Changes to a minibinder against bacterioferritin

The target was bacterioferritin from Bacteroidota: MKGYEDLINVLNSILADELNAINQYLVHSEMCENWGYAQLYLAIHGQAMDEMHHSDWLMERNNFIERAPKVSKLIPVTTLKSIAEIIAEDIDVNINAVNSYNNTIKLANEIYDQVTDELLAIIAKTDEDYEAWNQIQSSQLKQINKENYMMNQALN

The starting binder was: DKVDFFEVFFNLRRAYRRGKKKGKAKEGAKEYIKTISDDELKQALADFVDENDVDKMASEEFFLRAFNIVRKLKKKLERRQQ

Predicted structure:
Amino acid sequence: MKGYEDLINVLNSILADELNAINQYLVHSEMCENWGYAQLYLAIHGQAMDEMHHSDWLMERNNFIERAPKVSKLIPVTTLKSIAEIIAEDIDVNINAVNSYNNTIKLANEIYDQVTDELLAIIAKTDEDYEAWNQIQSSQLKQINKENYMMNQALN
Amino acid sequence: DKVDFFEVFFNLRRAYRRGKKKGKAKEGAKEYIKTISDDELKQALADFVDENDVDKMASEEFFLRAFNIVRKLKKKLERRQQ
Repeated sequence: MKGYEDLINVLNSILADELNAINQYLVHSEMCENWGYAQLYLAIHGQAMDEMHHSDWLMERNNFIERAPKVSKLIPVTTLKSIAEIIAEDIDVNINAVNSYNNTIKLANEIYDQVTDELLAIIAKTDEDYEAWNQIQSSQLKQINKENYMMNQALN
Repeated sequence: DKVDFFEVFFNLRRAYRRGKKKGKAKEGAKEYIKTISDDELKQALADFVDENDVDKMASEEFFLRAFNIVRKLKKKLERRQQ
């Protein structure tokens, strides 16, 4: 039973992180929309939607195992930042999420919880794909002058 | 299936947030809720906003309660389609 307790505690922590990630993506997508950068808005909005679905799946899994997670305070997201800072912060969320999911998969494997293992693997793959996309944006910002990069992000 | 309920949550939170900056979070949320096409979702979110002092509610509480309402009704709709 100790293995299930550890897994439940980690899933609640991951869920809290997911809710904070949703809030961050929502704020960042709104900033991009307000600046008129339609392509960045659409991409980050999509990340926010996927994270909402992931949170839904985690809540459902956690309720099946034990109880709904305890409400936690959202971490404030600042708005005095650049596009480069937005991308860097979102990359950090992606990397930390993938690491957390991979570690939690190990716990699920130790107690033979195949359902949780498979769920986390699907979610982790999605976050890896978003990290790759964000890394491409970071690289393009370094290789292309900011004005040309931002002009392309404003195009439909 | 036609309406992504998480888009409703996204837009509701956006309206709430913009309204809260002006001290009018309840009015902002209610204005958006009127546009929701799913009658059951519209009514559930309207009841939540009307029965609570959302202008004084902590932002994380609004987030979690609205998200849970949307999630529950999304699950209910999915079960009807099975």

All structures and effects on binding described here were computed rather than measured.

The first design combined p.Arg14Gln and p.Asn68Asp. Binder Arg14, on helix 1, had formed a salt bridge with target Glu33, while Asn68, on helix 4, had grazed target Met59. Predicted binding was essentially unchanged, and neither change was kept. Gln14 only brushed target Glu30 and Glu33, and Asp68 made no lasting contact, suggesting that the bridge was dispensable.

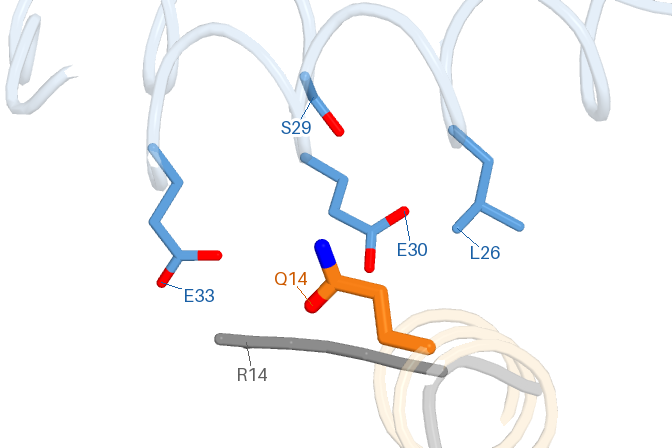
The p.Arg14Gln change near target Glu30 and Glu33, with the old side chain gray, the new one orange and target residues blue. Each close-up shows one of several predicted models, with close polar atoms joined by dashes; some don't hold up in repeat predictions, and the text doesn't count them.

Next, p.Arg14Asn alone replaced the same Glu33-bridging arginine. Predicted affinity decreased. Asn14 had no steady partner, and the binder shifted, losing packing against target Leu19, Met49 and Ser55. Perhaps asparagine, shorter than glutamine and less suited to a helix, supported this position less well.

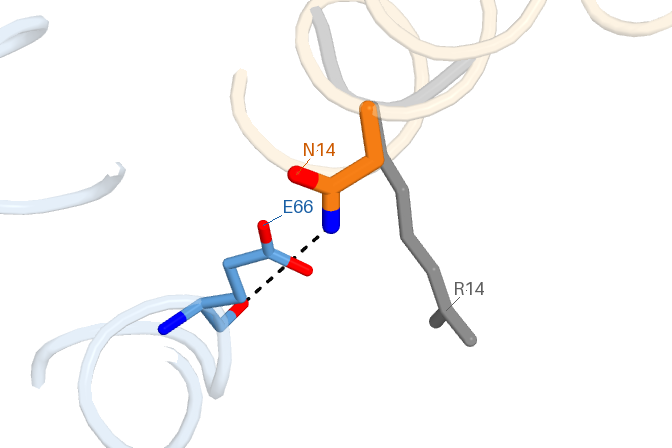
The p.Arg14Asn change with target Glu66, the old binder overlaid on the new pose.

With p.Ser59Trp, a large aromatic replaced a helix 4 serine that had no regular contact with the target. Predicted binding was much weaker. Trp59 merely skimmed target Asn23 and Leu74, and binder Phe63 came off target Leu19. In these surroundings, the ring apparently disturbed its neighbor without settling in itself.

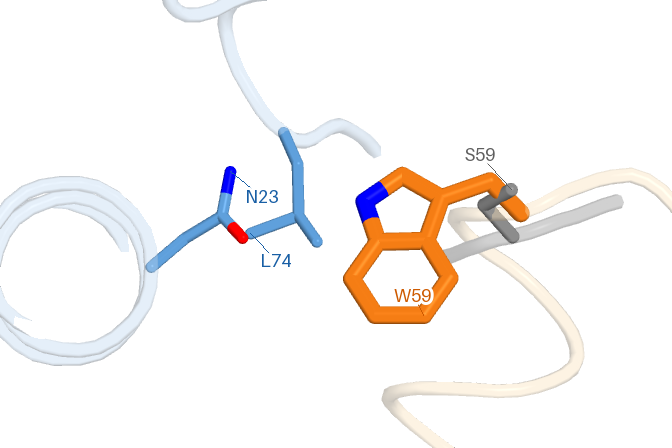
The p.Ser59Trp change near target Asn23 and Leu74.

The p.Leu64Phe change enlarged a helix 4 residue that had rested against target Leu19 and Val71. Predicted affinity held steady, so the leucine stayed. Phe64 kept Leu19 but exchanged Val71 for target Ser72 and Leu74, seemingly an even trade on a largely hydrophobic surface.

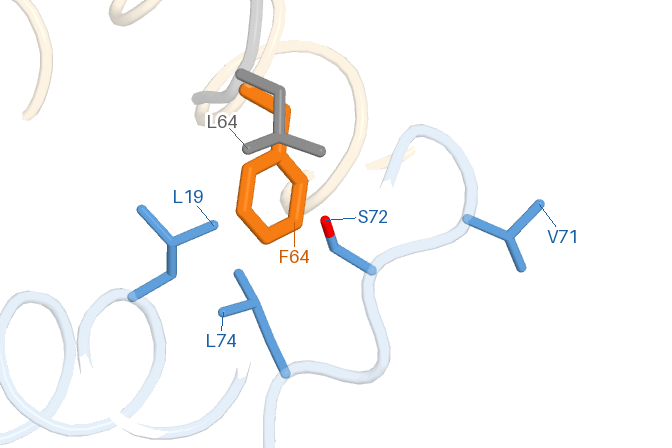
The p.Leu64Phe change among target Leu19, Val71, Ser72 and Leu74.

Further along helix 4, p.Lys75Leu replaced a lysine that had formed salt bridges with target Asp56 and Glu60. This design was expected to be a far weaker binder, and it could not be placed reliably on the target. Leucine cannot pair with carboxylates, so the missing positive charge was the likely cause.

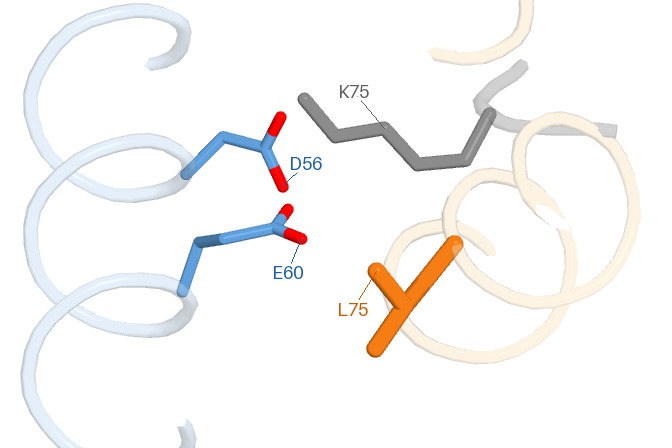
The p.Lys75Leu change beside target Asp56 and Glu60.

In p.Asn68Leu, the asparagine that had grazed target Met59 became hydrophobic. Predicted binding improved, and this became the working design. Leu68 packed against target Met59 and Ala68, while binder Glu61 reached target Val71. Leucine probably covered this nonpolar patch better than asparagine or aspartate could.

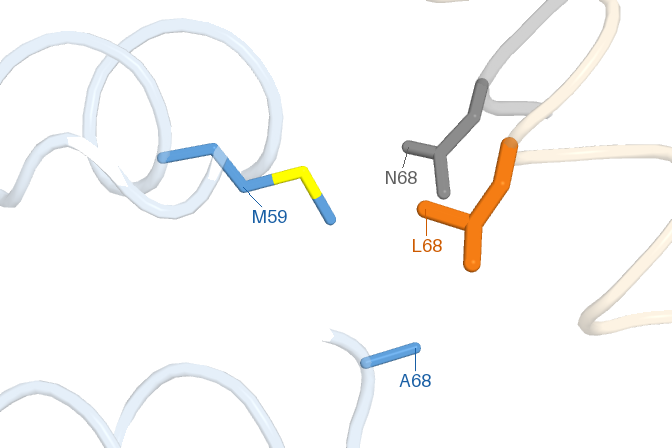
The p.Asn68Leu change beside target Met59 and Ala68.

On helix 1, p.Arg13Ala trimmed an arginine that had hydrogen-bonded to target Asn23 and lain against target Leu26. Predicted affinity increased, and the change was carried forward. Ala13 hardly reached Leu26, but binder Phe10 gained target Met52, and binder Arg17 settled against target Leu26 and Val27. Although contacts with target Met49 and Val71 were lost, removing the long side chain may have let the helix seat better.

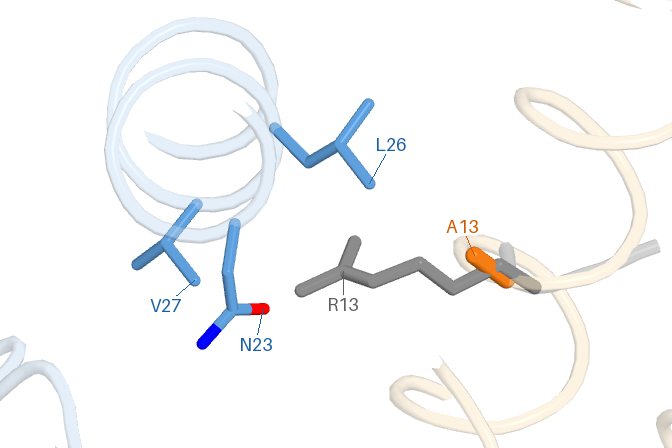
The p.Arg13Ala change near target Asn23, Leu26 and Val27.

The p.Lys75Arg change exchanged one basic residue for another opposite target Asp56 and Glu60, the lysine's salt-bridge partners. Predicted binding was about the same, and the lysine was retained. Arg75 preserved the bridges, suggesting that charge mattered more here than the shape of the group carrying it.

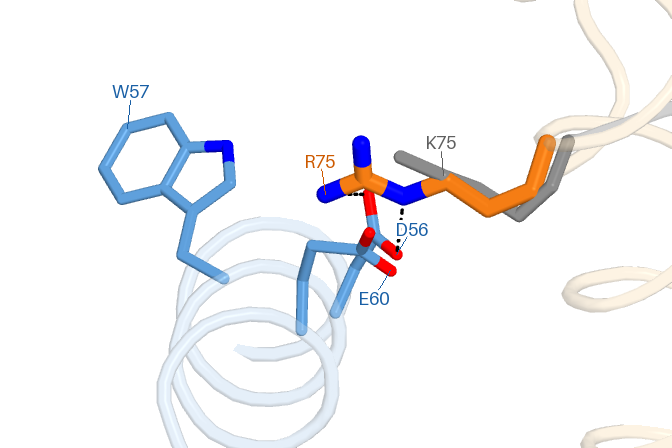
The p.Lys75Arg change beside target Asp56, Trp57 and Glu60.

In the loop before helix 1, p.Asp4Glu lengthened a residue that had only brushed target Met49. Predicted affinity did not move appreciably, and the change was dropped. Glu4 found no stable partner, as might be expected at the rim of the interface.

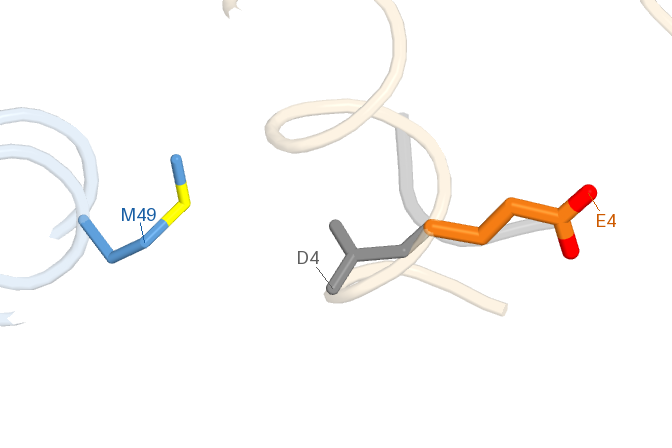
The p.Asp4Glu change near target Met49.

The next design paired p.Ser59Trp with p.Phe63Trp on helix 4. Ser59 still lacked a partner, whereas Phe63 had packed against target Leu19, Ile22, Asn23, Leu26 and Leu74. Predicted binding was stronger, and both changes entered the working design. Trp63 retained that packing, Trp59 lay against Leu26, and each hydrogen-bonded to Asn23. Binder Leu64 gained target Leu19 and Leu74, while binder Arg17 left Leu26 and Val27.

Tryptophan offers both a broad nonpolar face and a hydrogen-bond donor, which plausibly suited an asparagine set among hydrophobic residues. Trp59 had fared badly earlier, so it may have needed Trp63, the room vacated by binder Arg13, or both. Because p.Phe63Trp was never tried alone, neither change could be credited separately.

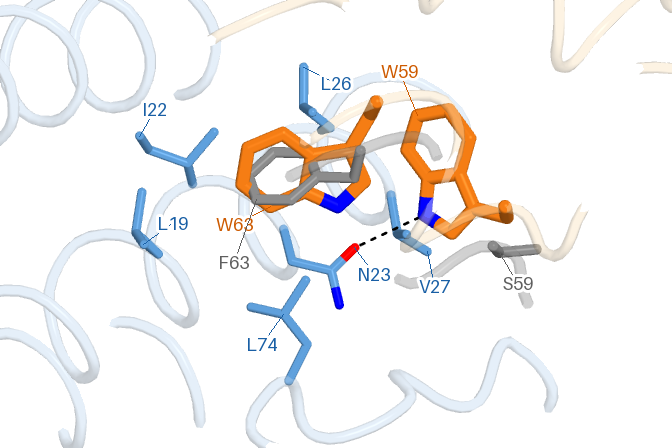
The p.Ser59Trp and p.Phe63Trp changes among target Leu19, Ile22, Asn23, Leu26, Val27 and Leu74.

On this background p.Lys75Arg was tried again, the lysine still bridging target Asp56 and Glu60. Predicted binding was unchanged, and Lys75 remained. Arginine again kept the bridges and leaned on Glu60, apparently serving equally well.

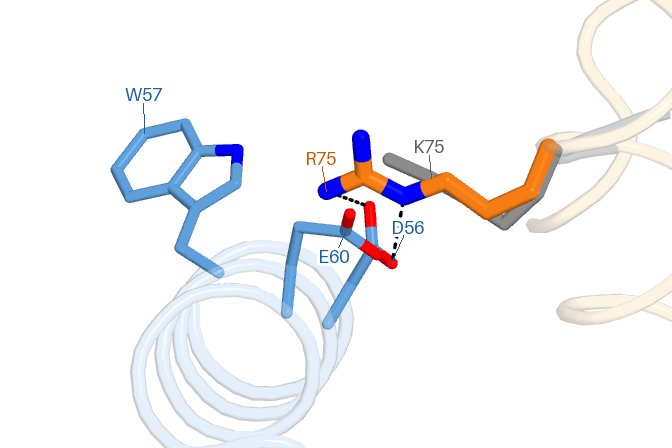
The p.Lys75Arg change with target Asp56, Trp57 and Glu60.

Then came p.Asp4Asn with p.Arg71Tyr. Asp4 had skimmed target Met49, while Arg71, on helix 4, had packed against target Asp56 and Met59 and formed a salt bridge with Asp56. Predicted affinity decreased. Asn4 made no steady contact, and Tyr71 kept the packing without the bridge. Binder Leu68 also came off Met59, and binder Lys75 lost its packing against Asp56. Losing the arginine was the likelier cause, though the changes were not separated.

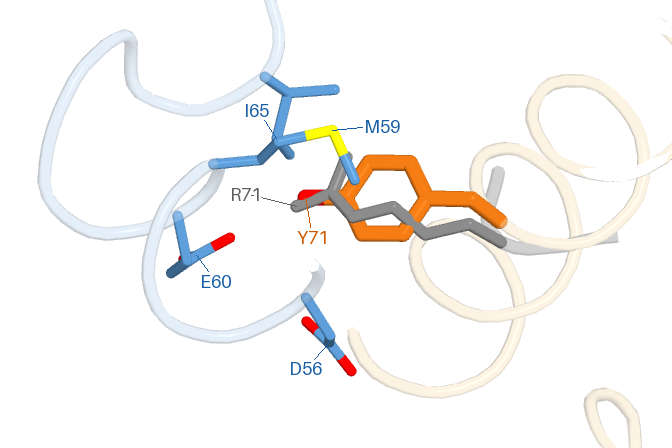
The p.Arg71Tyr change among target Asp56, Met59, Glu60 and Ile65.

Another design joined p.Arg17Asn and p.Phe67Asn. Arg17, on helix 1, had formed a salt bridge with target Glu30, and Phe67, on helix 4, had sat against target Leu19, Met52 and Ser55. Predicted binding was greatly reduced, and no trustworthy binding mode emerged. The loss of the charge pair, the central hydrophobic ring or both could have been responsible.

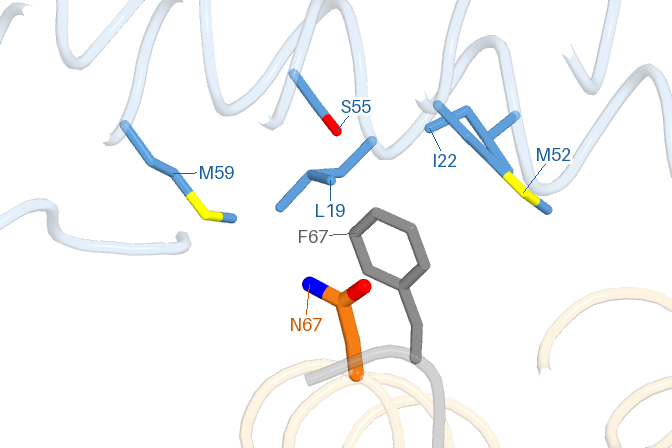
The p.Phe67Asn change among target Leu19, Ile22, Met52, Ser55 and Met59.

With p.Lys21Ile, a hydrophobic residue replaced a helix 1 lysine that had paired with target Glu30. Predicted affinity was much as before, and the change was not adopted. Ile21 scarcely reached Glu30, but binder Arg17 may have satisfied that carboxylate well enough.

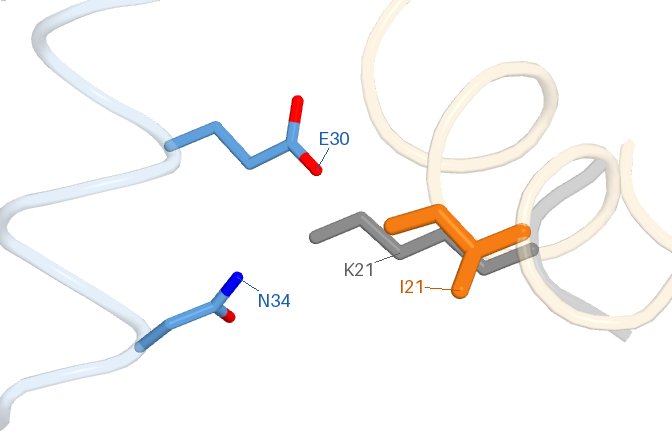
The p.Lys21Ile change near target Glu30 and Asn34.

The p.Glu61Lys change reversed the charge of a helix 4 residue that had rested on target Val71. Predicted binding stayed level, leaving the working design as it was. Lys61 made no lasting contact, while binder Asp4 gained packing against target Met49 and a hydrogen bond to target His53. Charge at position 61 seemed to matter little.

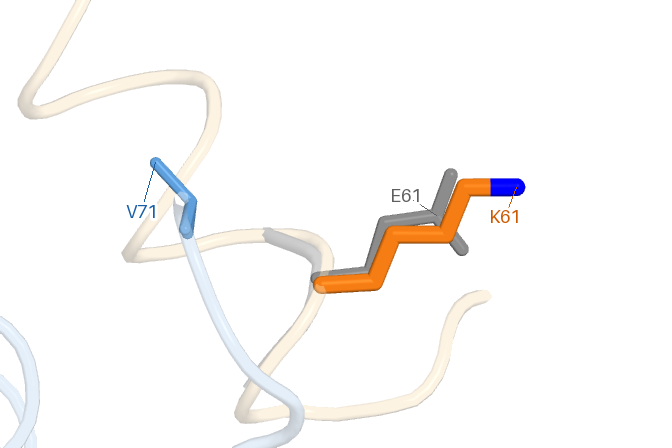
The p.Glu61Lys change near target Val71.

Back on helix 1, p.Phe10Tyr added a hydroxyl to a ring nestled among target Leu26, Tyr41, His45, Ala48 and Met52. Predicted affinity was unaffected, and the change was set aside. Tyr10 hydrogen-bonded to target Ser29 but packed only against Leu26 and His45, so the polar gain may have offset the lost packing.

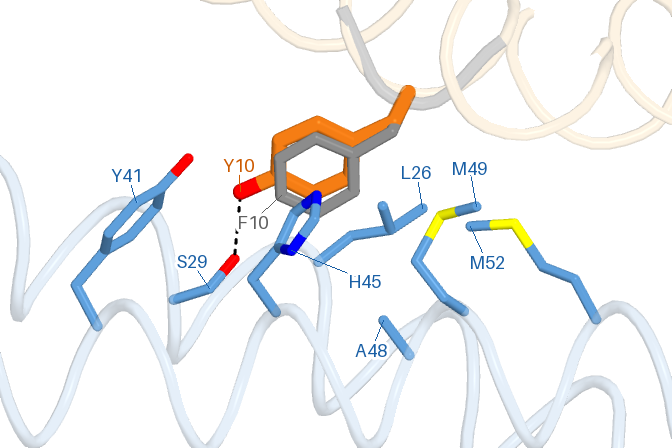
The p.Phe10Tyr change among target Leu26, Ser29, His45, Ala48 and Met52.

A larger ring, p.Phe10Trp, replaced the same phenylalanine in the pocket between target Leu26 and Met52. This design was expected to bind about as well, and Phe10 stayed. Trp10 kept the old contacts, added target Ser29 and Met49, and hydrogen-bonded to target Tyr41, while binder Phe6 and Phe9 each lost some packing. The pocket seemed to accept any of these aromatics, with extra contacts bringing no clear benefit.

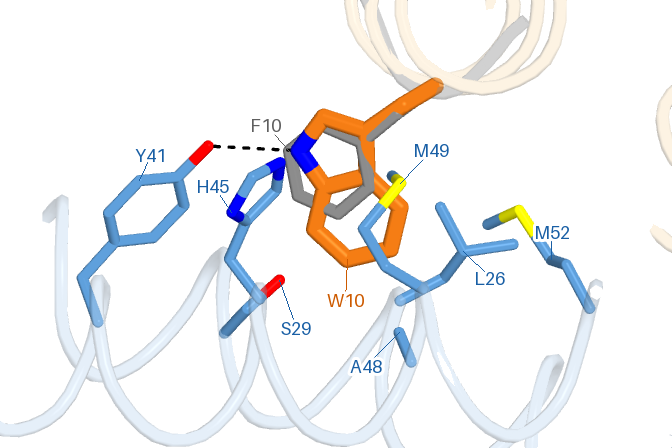
The p.Phe10Trp change among target Leu26, Ser29, Tyr41, His45, Met49 and Met52.

The p.Glu61Phe change put an aromatic ring where glutamate had touched target Val71. Predicted binding was comparable, and the change was not kept. Phe61 also rested on Val71, binder Asp4 gained target Met49 and His53, and binder Phe67 lost target Leu19. Position 61 again appeared permissive.

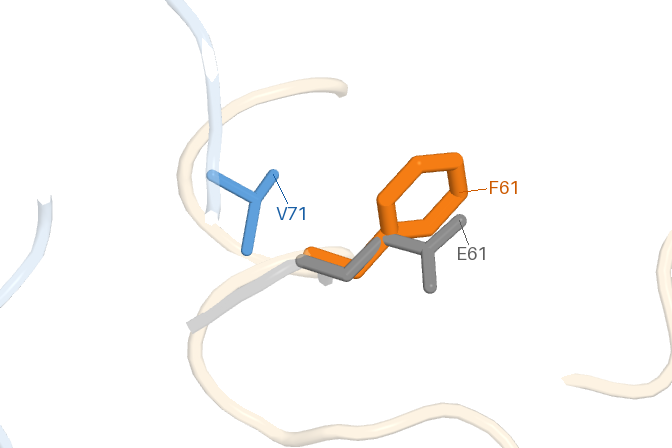
The p.Glu61Phe change beside target Val71.

The best design overall carried p.Arg13Ala, p.Ser59Trp, p.Phe63Trp and p.Asn68Leu. It had a confidently modelled interface and was expected to be a much stronger binder than the starting design.

Its sequence was: DKVDFFEVFFNLARAYRRGKKKGKAKEGAKEYIKTISDDELKQALADFVDENDVDKMAWEEFWLRAFLIVRKLKKKLERRQQ

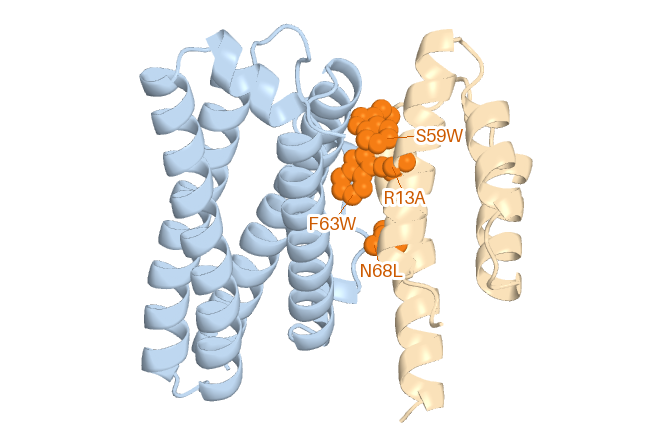
The final complex, with the target pale blue, the binder pale orange and side chains that differ from the start as orange spheres.

For this target, the predictions favored a hydrophobic center flanked by positive charge. On binder helix 1, Phe6, Phe9 and an aromatic at position 10 covered the surface around target Leu26 and Met52, and alanine was preferred to arginine at 13. On helix 4, tryptophans at 59 and 63 together engaged target Asn23 and its nonpolar neighbors, leucine or phenylalanine at 64 joined Phe67 against target Leu19, and leucine at 68 covered target Met59. Target Asp56 and Glu60 called for lysine or arginine at binder position 75, and probably for Arg71 as well. Binder positions 4, 21 and 61 tolerated the substitutions tried.

The predictions argued against leucine at binder position 75, asparagine at 14, asparagines at 17 and 67 together, and Trp59 alone in the starting design. Added contacts did not always help, and the predicted gains came where the changes appeared to improve the fit against the target's nonpolar surface.